# Tuning a nanobody against a DUF6794 protein

The target is a DUF6794 domain-containing protein from Prevotellaceae.

Target sequence: MARCPKTAAEAFKRLDKRLSEGEKKAIRDAEDMVEFHFSLGLWIRNYWIHTGERENLESLLKDVGEPEFLIGDMASSAILDAYQKHLKE

Starting nanobody, numbered sequentially along the chain: QVQLVESGGGSVQAGGSLRLSCAASGSTSSVDAYGWFRQAPGKEREGVAALDKNDGSTYYANSVKGRFTVSLDNAKNTVYLQMNSLKPEDTALYYCAAIEVDEPVVSSKSAIKYWGQGTQVTVSA

Co-folded model of the target and the binder:
Amino acid sequence: MARCPKTAAEAFKRLDKRLSEGEKKAIRDAEDMVEFHFSLGLWIRNYWIHTGERENLESLLKDVGEPEFLIGDMASSAILDAYQKHLKE
Amino acid sequence: QVQLVESGGGSVQAGGSLRLSCAASGSTSSVDAYGWFRQAPGKEREGVAALDKNDGSTYYANSVKGRFTVSLDNAKNTVYLQMNSLKPEDTALYYCAAIEVDEPVVSSKSAIKYWGQGTQVTVSA
């Protein structure tokens, strides 16, 4: 399967399945997302953003309502912010 | 297996500068990021700075922004922490850390795979 999900729904299902309830609570309740940059954000950059699957990443960014050209930490931050919003719903 | 050896610690007066080095050896191709942490006596170990090896982005604790700079020399597999305008509050044992993420985790402590032994920094008033 492709490493980078094409949609927010697929991305969030993967994260929901792999993260514990305690981890999801930490993300949901965080006042800022900087601390996750060294952990979940790094994993997202490694496995979803730096994979060379640019078309999938662009689709995902569009689906979360962010600019398709984002790369690196800006892209992972956009995805993390969207995931936090998802966990608050 | 990655080994991390810190050096460059020492004593300096407030306002001074030090440059810490962390030589990484072993299976360094698997390292995703390097970080600097510190621990003062009686306090919890805290993150100071980190560098994402893949895209070069850097992160700093608010207490050190504008004063500290993390960098990487890929040819030497050596991470540096340039510490300027040092304050007595920066006194601590400074650790280098190597981060490898195989699984989604939310805690930076859980993502850290290797630690150095630490180098002491002491800042006198």

All structures and shifts in binding described here are computational predictions, with no measurement to confirm them.

## The CDR2 and CDR3 loops

Trial 1 makes V105->S/V106->I in the binder's CDR3 and ranks about level with the starting design, which remains the parent sequence, meaning the best design so far. Neither version can be placed reliably on the target, so there are no contacts to compare.

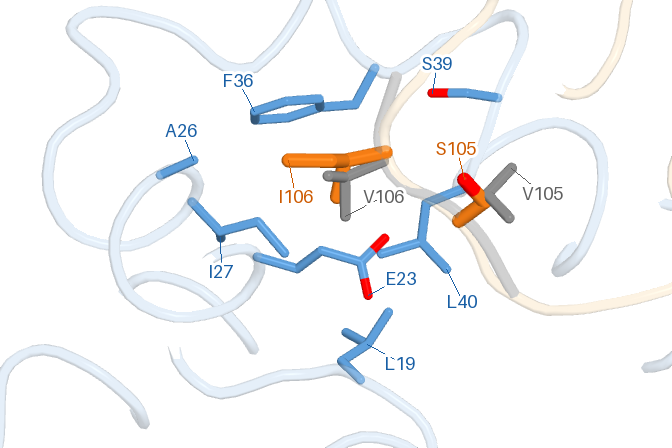
V105->S/V106->I near target L19, E23, I27 and F36, with old side chains in gray, new ones in orange and target residues in blue. Here and below, any dashes link polar atoms that lie close in one sampled model; the text goes by what most predictions agree on, which may be fewer bonds.

Trial 2 pairs a CDR2 change with one in CDR3, D52->N/S108->K, and ranks lower. The binder loses a negative charge and gains a positive one, but with the binding mode unresolved, the drop cannot be traced to either change.

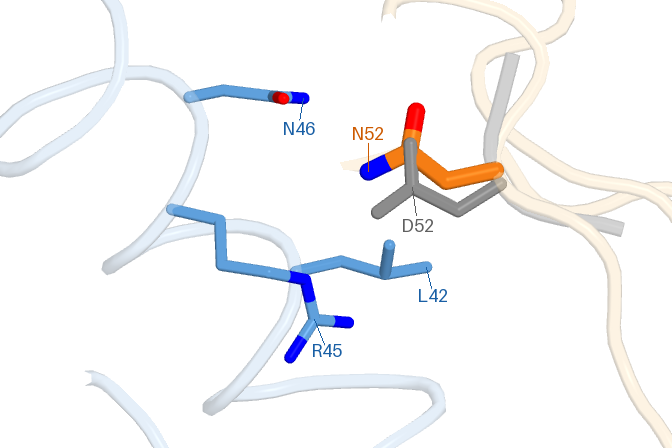
D52->N beside target L42, R45 and N46.

With V106->L alone in trial 3, the modelled interaction gets weaker. Leucine is longer than valine and branches farther from the backbone, but no dependable complex shows why that matters.

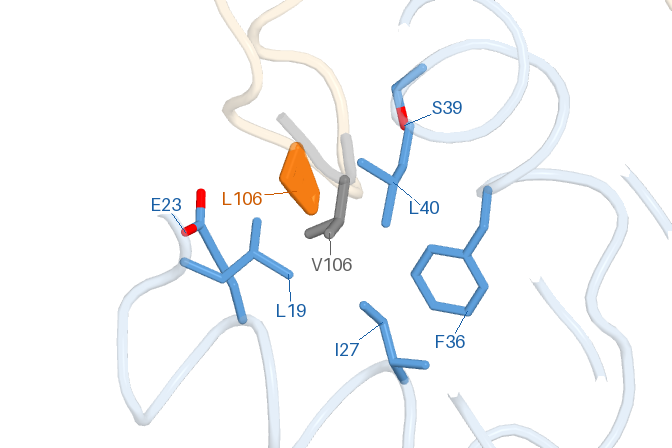
V106->L among target L19, E23, I27 and F36.

Trial 4, N54->E in CDR2, ranks lower. A neutral amide becomes a longer, acidic side chain, and the binder's position stays uncertain.

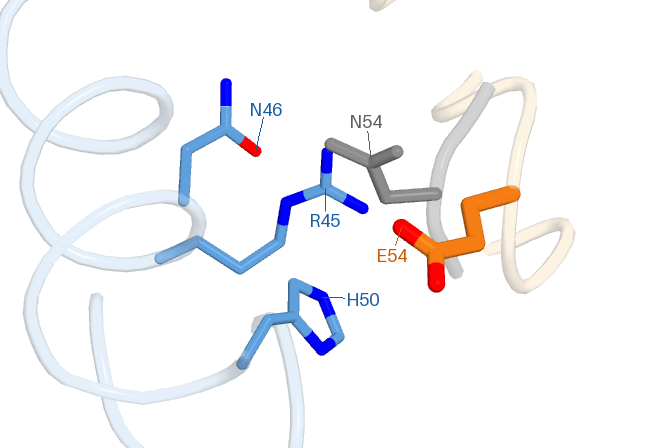
N54->E near target R45, N46 and H50.

Trial 5 combines N54->D/V101->L across CDR2 and CDR3, and the modelled interaction weakens. Together with trial 4, this hints that an acid is unwelcome at binder position 54, although the leucine could be responsible and the docking is still unsettled.

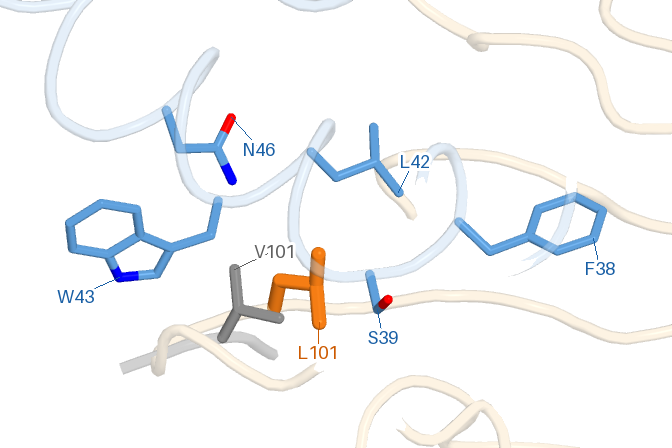
V101->L with target F38, L42 and W43.

## The surface around target F38

In trial 6, I99->V/E103->V in CDR3 makes the modelled interaction much stronger, and this design becomes the parent sequence. The nanobody now adopts a well-defined position, with its V99 against target F38, while its V103 makes no lasting contact.

The smaller side chain at 99 may fit the aromatic ring better, or removing the charge at 103 may favor a useful loop shape. Because the changes come together, neither can take the credit alone.

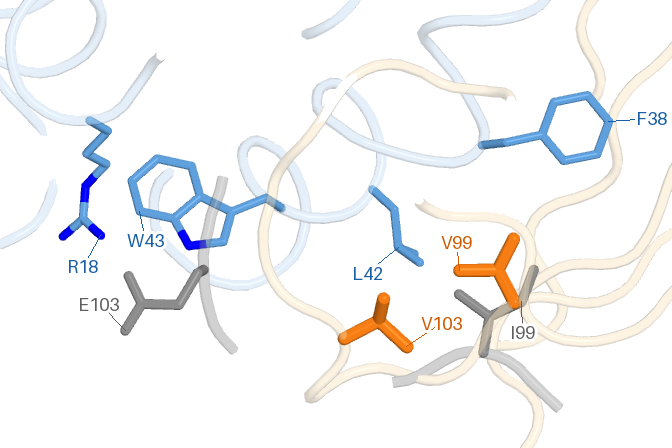
I99->V/E103->V with target R18, F38, L42 and W43.

Trial 7 introduces Y59->E in CDR2 and ranks lower. The tyrosine lies against target H37 and R45 and hydrogen-bonds to target R45, S76 and the D73 backbone. Glutamate rests on target H37 and F38 without any of those bonds.

Other contacts shift too. Binder D52 stops packing against target R45, binder V99 moves from target F38 to L42, and binder V101 meets target W43. An acid near arginine looks attractive on paper, but it apparently cannot replace a broad ring tipped with a hydroxyl.

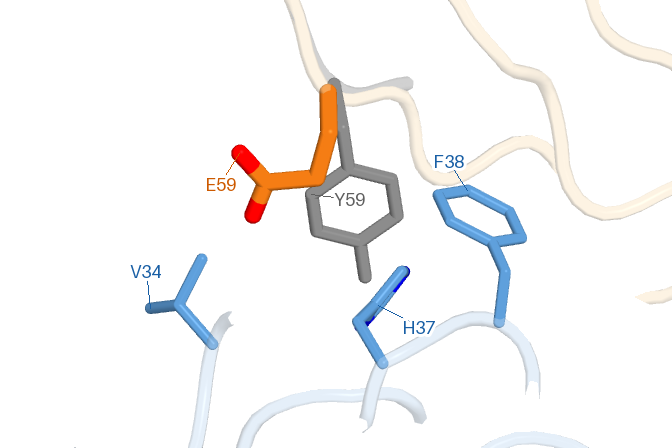
Y59->E near target V34, H37 and F38, with the old binder laid onto the new pose.

## CDR3 and target E23, E35 and S39

Trial 8, V106->A/S107->I, leaves the ranking about unchanged and is not kept. Binder V106 leans on target E23, whereas alanine only grazes target S39. Meanwhile, isoleucine turns the serine's faint contact with target E23 into proper packing, so the loss and gain may cancel.

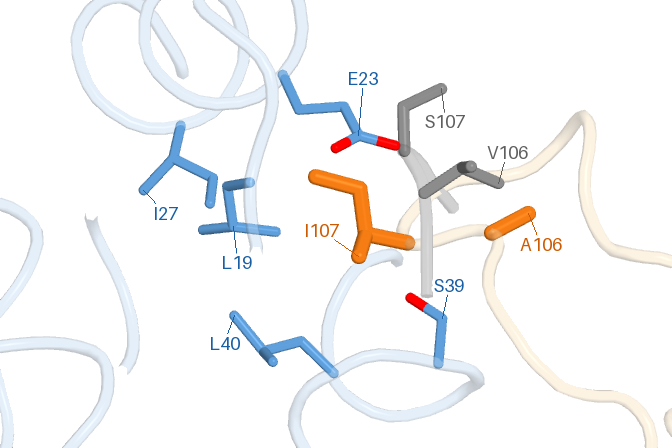
V106->A/S107->I beside target L19, E23, I27 and S39.

S108->F in trial 9 ranks far lower. Serine sits against target E35, but phenylalanine only brushes target S39, and binder Y59 loses its hydrogen bond to the target D73 backbone. The ring is probably too large for this spot and displaces the binder.

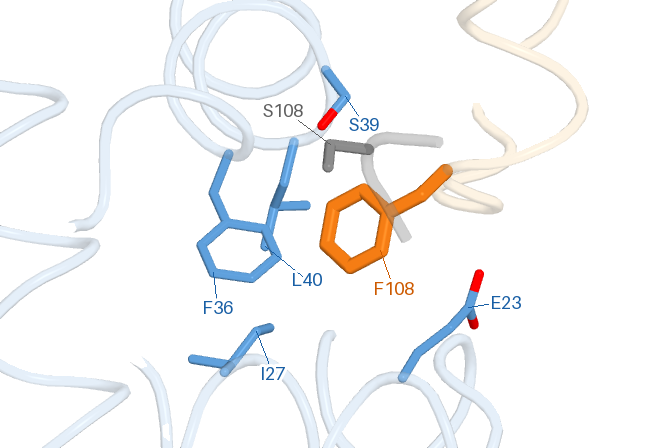
S108->F near target E23, F36 and S39, with the old binder superimposed on the new pose.

Trial 10 makes S107->Q/S108->A, and the modelled interaction gets stronger, so both changes enter the parent sequence. Binder position 107 remains at the margin, skimming target S39. Alanine at 108 keeps the contact with target E35 and adds target F38, while the backbone of binder framework residue G47 gains a hydrogen bond to target E35. A small nonpolar side chain plausibly lets the surfaces settle together, though the glutamine may contribute.

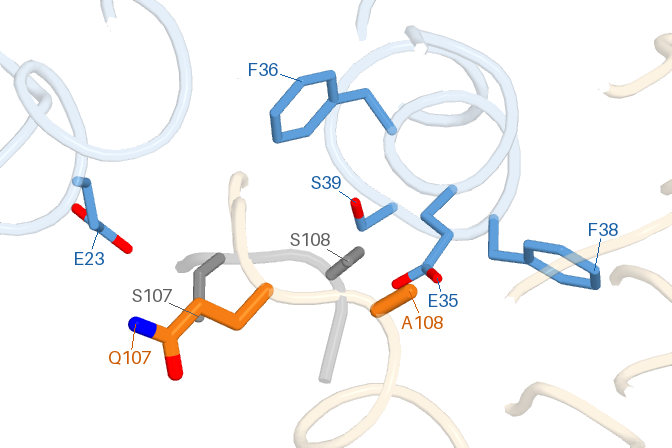
S107->Q/S108->A with target E35, F38 and S39.

In trial 11, D102->E in CDR3 ranks about the same and is set aside. Aspartate hydrogen-bonds to target Y47, while the longer glutamate finds no consistent partner. That bond seems to add little, as often happens when water can satisfy the same groups.

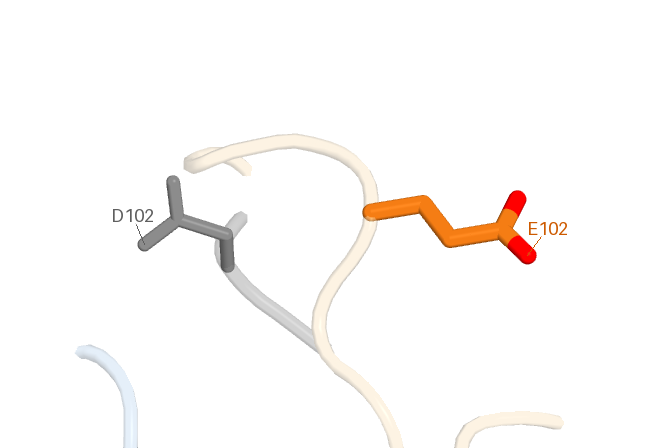
D102->E with the old binder laid onto the new pose and no target residue close enough to draw.

## Across target H37, F38 and R45

Trial 12 changes aromatics in CDR1 and CDR2, Y34->H/Y59->W, and the modelled interaction gets much weaker. In the parent sequence, Y34 only just reaches target F38, while Y59 packs against target H37, R45 and D73 and hydrogen-bonds to target R45 and S76. The variant no longer docks convincingly. Tryptophan is the likelier cause, being bulkier and lacking the hydroxyl, but the histidine cannot be excluded.

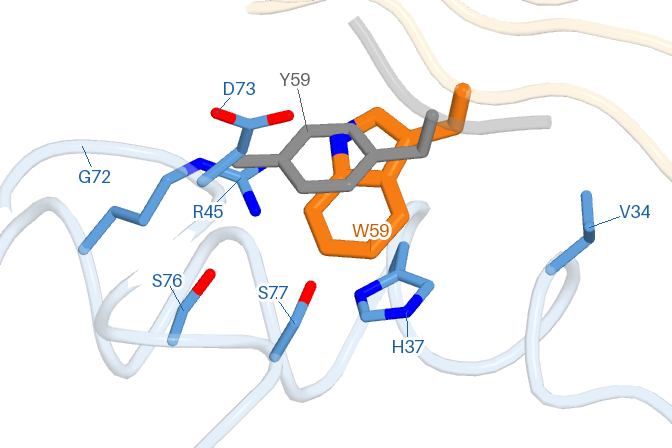
Y59->W among target H37, R45, D73 and S76.

For trial 13, D32->Y/A50->I in CDR1 and CDR2, the ranking holds about steady and the parent sequence stays. Binder position 32 contacts target L42 both before and after, as binder position 50 does target F38.

Elsewhere, binder A33 and A97 gain packing against target F38, and binder N62 hydrogen-bonds to the target E31 backbone, but binder D55 loses its salt bridge to target R45. The larger side chains seem to be accommodated without net benefit.

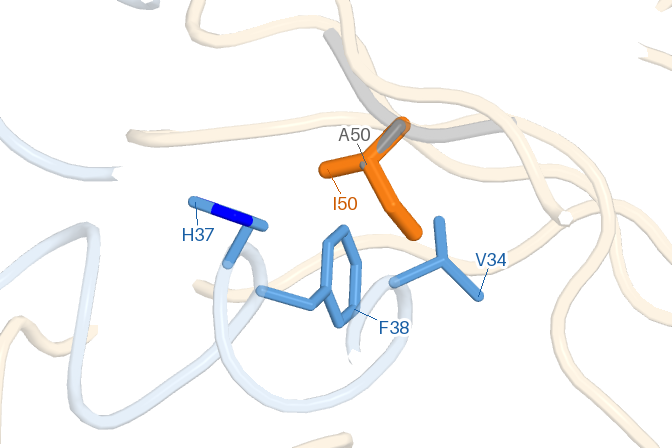
A50->I beside target V34, H37 and F38.

Trial 14, S57->N/A108->V, ranks lower. In CDR2, asparagine keeps the serine's contact with target D73 and adds a hydrogen bond to the target G72 backbone. In CDR3, valine gives up alanine's packing against target E35 and F38 for glancing contact with target F36 and S39. Given the phenylalanine result, crowding at 108 is a reasonable explanation, although this pair does not isolate it.

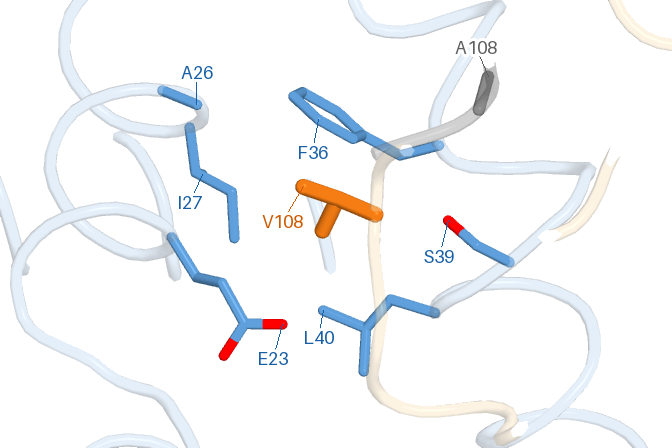
A108->V near target F36, S39 and L40, with the old binder overlaid on the new pose.

Trial 15 puts D52->W/D55->W into CDR2 and ranks far lower. Both aspartates form salt bridges with target R45, and binder D55 also packs against and hydrogen-bonds to target H50. With the tryptophans, no reliable binding mode remains. Lost charge pairing, added bulk or both could account for this.

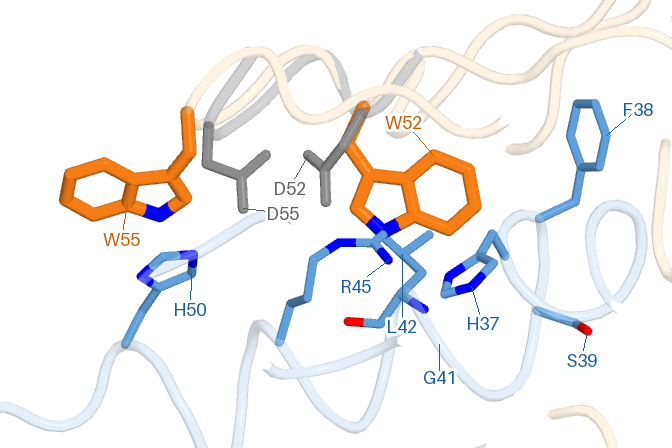
D52->W/D55->W near target L42, R45 and H50, with the variant laid onto the earlier design's pose.

After Q107->S/A108->G in trial 16, the modelled interaction is about as strong as before, and the changes are not carried forward. Binder position 107 stays peripheral, and glycine only skims target E35, F36 and S39 in place of alanine's closer packing.

The backbone hydrogen bonds from binder G47 to target E35 and binder V105 to target S39 disappear, as does binder P104's contact with target W43. These losses do not explain the level outcome, but position 108 appears to tolerate shrinking better than growing.

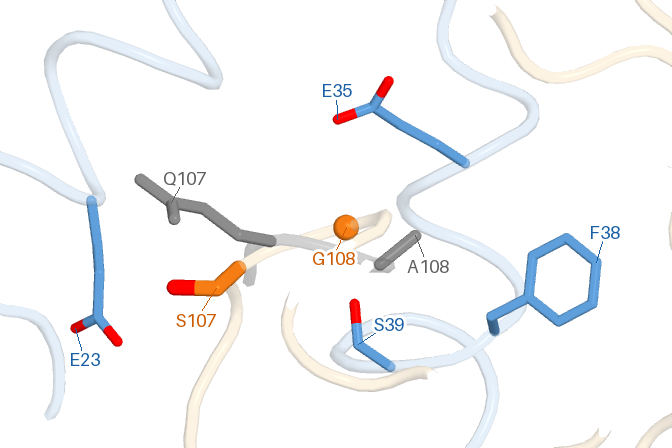
Q107->S/A108->G with target E23, E35, F38 and S39.

Trial 17, D55->Y alone, ranks roughly even with the parent sequence, which is retained. Tyrosine trades the salt bridge to target R45 and the hydrogen bond to target H50 for packing against both and a hydrogen bond to target N46. The charge at binder position 55 therefore looks dispensable, which points to position 52 or tryptophan's bulk as the problem in trial 15.

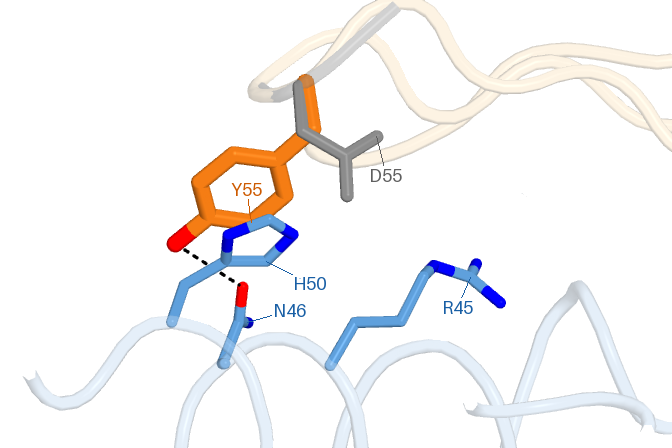
D55->Y beside target R45, N46 and H50.

Trial 18 makes A33->L in CDR1, ranks higher and becomes the parent sequence. Alanine hardly reaches target L42, whereas leucine extends to target F38. Binder A111 also gains contact with target S39.

The improvement comes despite losing the salt bridges from binder D55 to target R45 and binder K109 to target E35. Covering more of a hydrophobic ring probably outweighs those ion pairs, whose partners are also well stabilized by water.

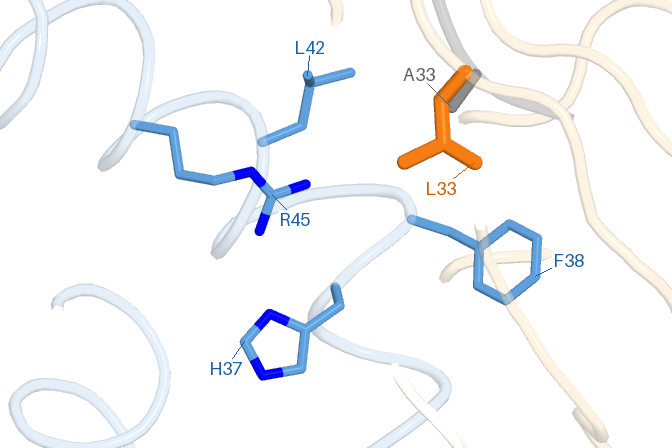
A33->L with target H37, F38, L42 and R45.

With Y59->D in trial 19, the modelled interaction becomes much weaker. Tyrosine packs against target H37 and R45 and hydrogen-bonds to that arginine, while the aspartate variant has no well-defined placement. As with glutamate, charge seems a poor substitute for the ring's surface and reach.

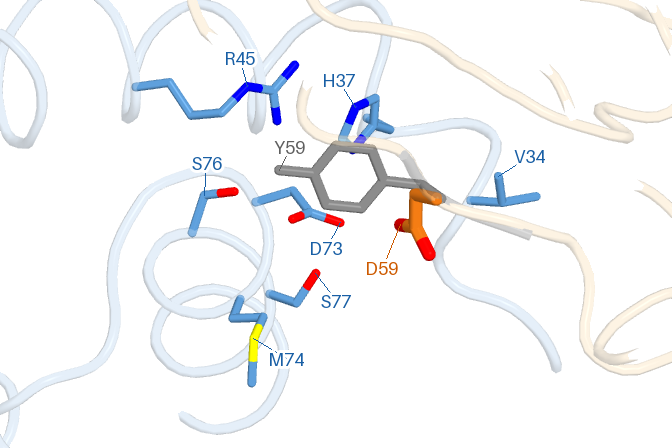
Y59->D among target H37, R45, D73 and S76.

## The interface as a whole

The best design is the one from trial 18. It carries A33->L/I99->V/E103->V/S107->Q/S108->A, ranks far higher than the start and has a confidently predicted interface.

Final sequence: QVQLVESGGGSVQAGGSLRLSCAASGSTSSVDLYGWFRQAPGKEREGVAALDKNDGSTYYANSVKGRFTVSLDNAKNTVYLQMNSLKPEDTALYYCAAVEVDVPVVQAKSAIKYWGQGTQVTVSA

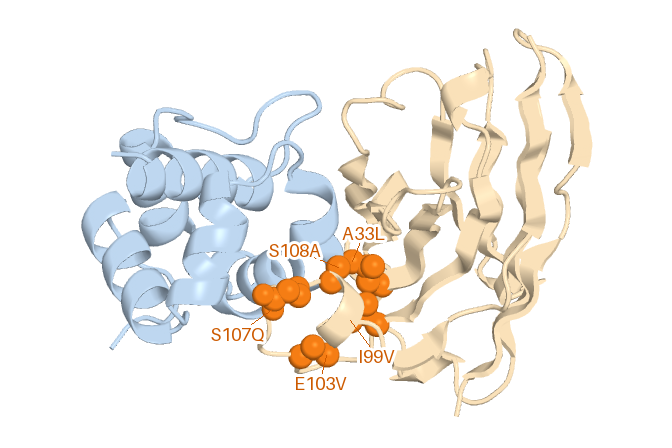
The whole final complex, with the target in pale blue, the binder in pale orange and side chains that differ from the start as orange spheres.

The predictions favor a hydrophobic cup around target F38, formed by binder L33, F37, A50, V99, A108 and I112. Leucine at 33 is the one gain isolated by a single change, while V99 is favored together with V103. Binder position 108 does best small, with alanine in the best design and glycine tolerated. Nearby, binder V106 lies against target L19, E23, I27 and F36, though alanine there is tolerated when paired with I107.

Around target R45, the predictions favor tyrosine at binder position 59 for both packing and hydrogen bonding. They also support keeping the salt bridge from binder D52, although that residue is only changed in pairs. Binder positions 55, 102 and 107 look more permissive.

The changes to avoid, on these predictions, are acids at binder position 59 and probably tryptophan there, phenylalanine and probably valine at 108, and paired tryptophans at 52 and 55. Glutamate at 54 and leucine at 106 are also disfavored, at least in the starting design.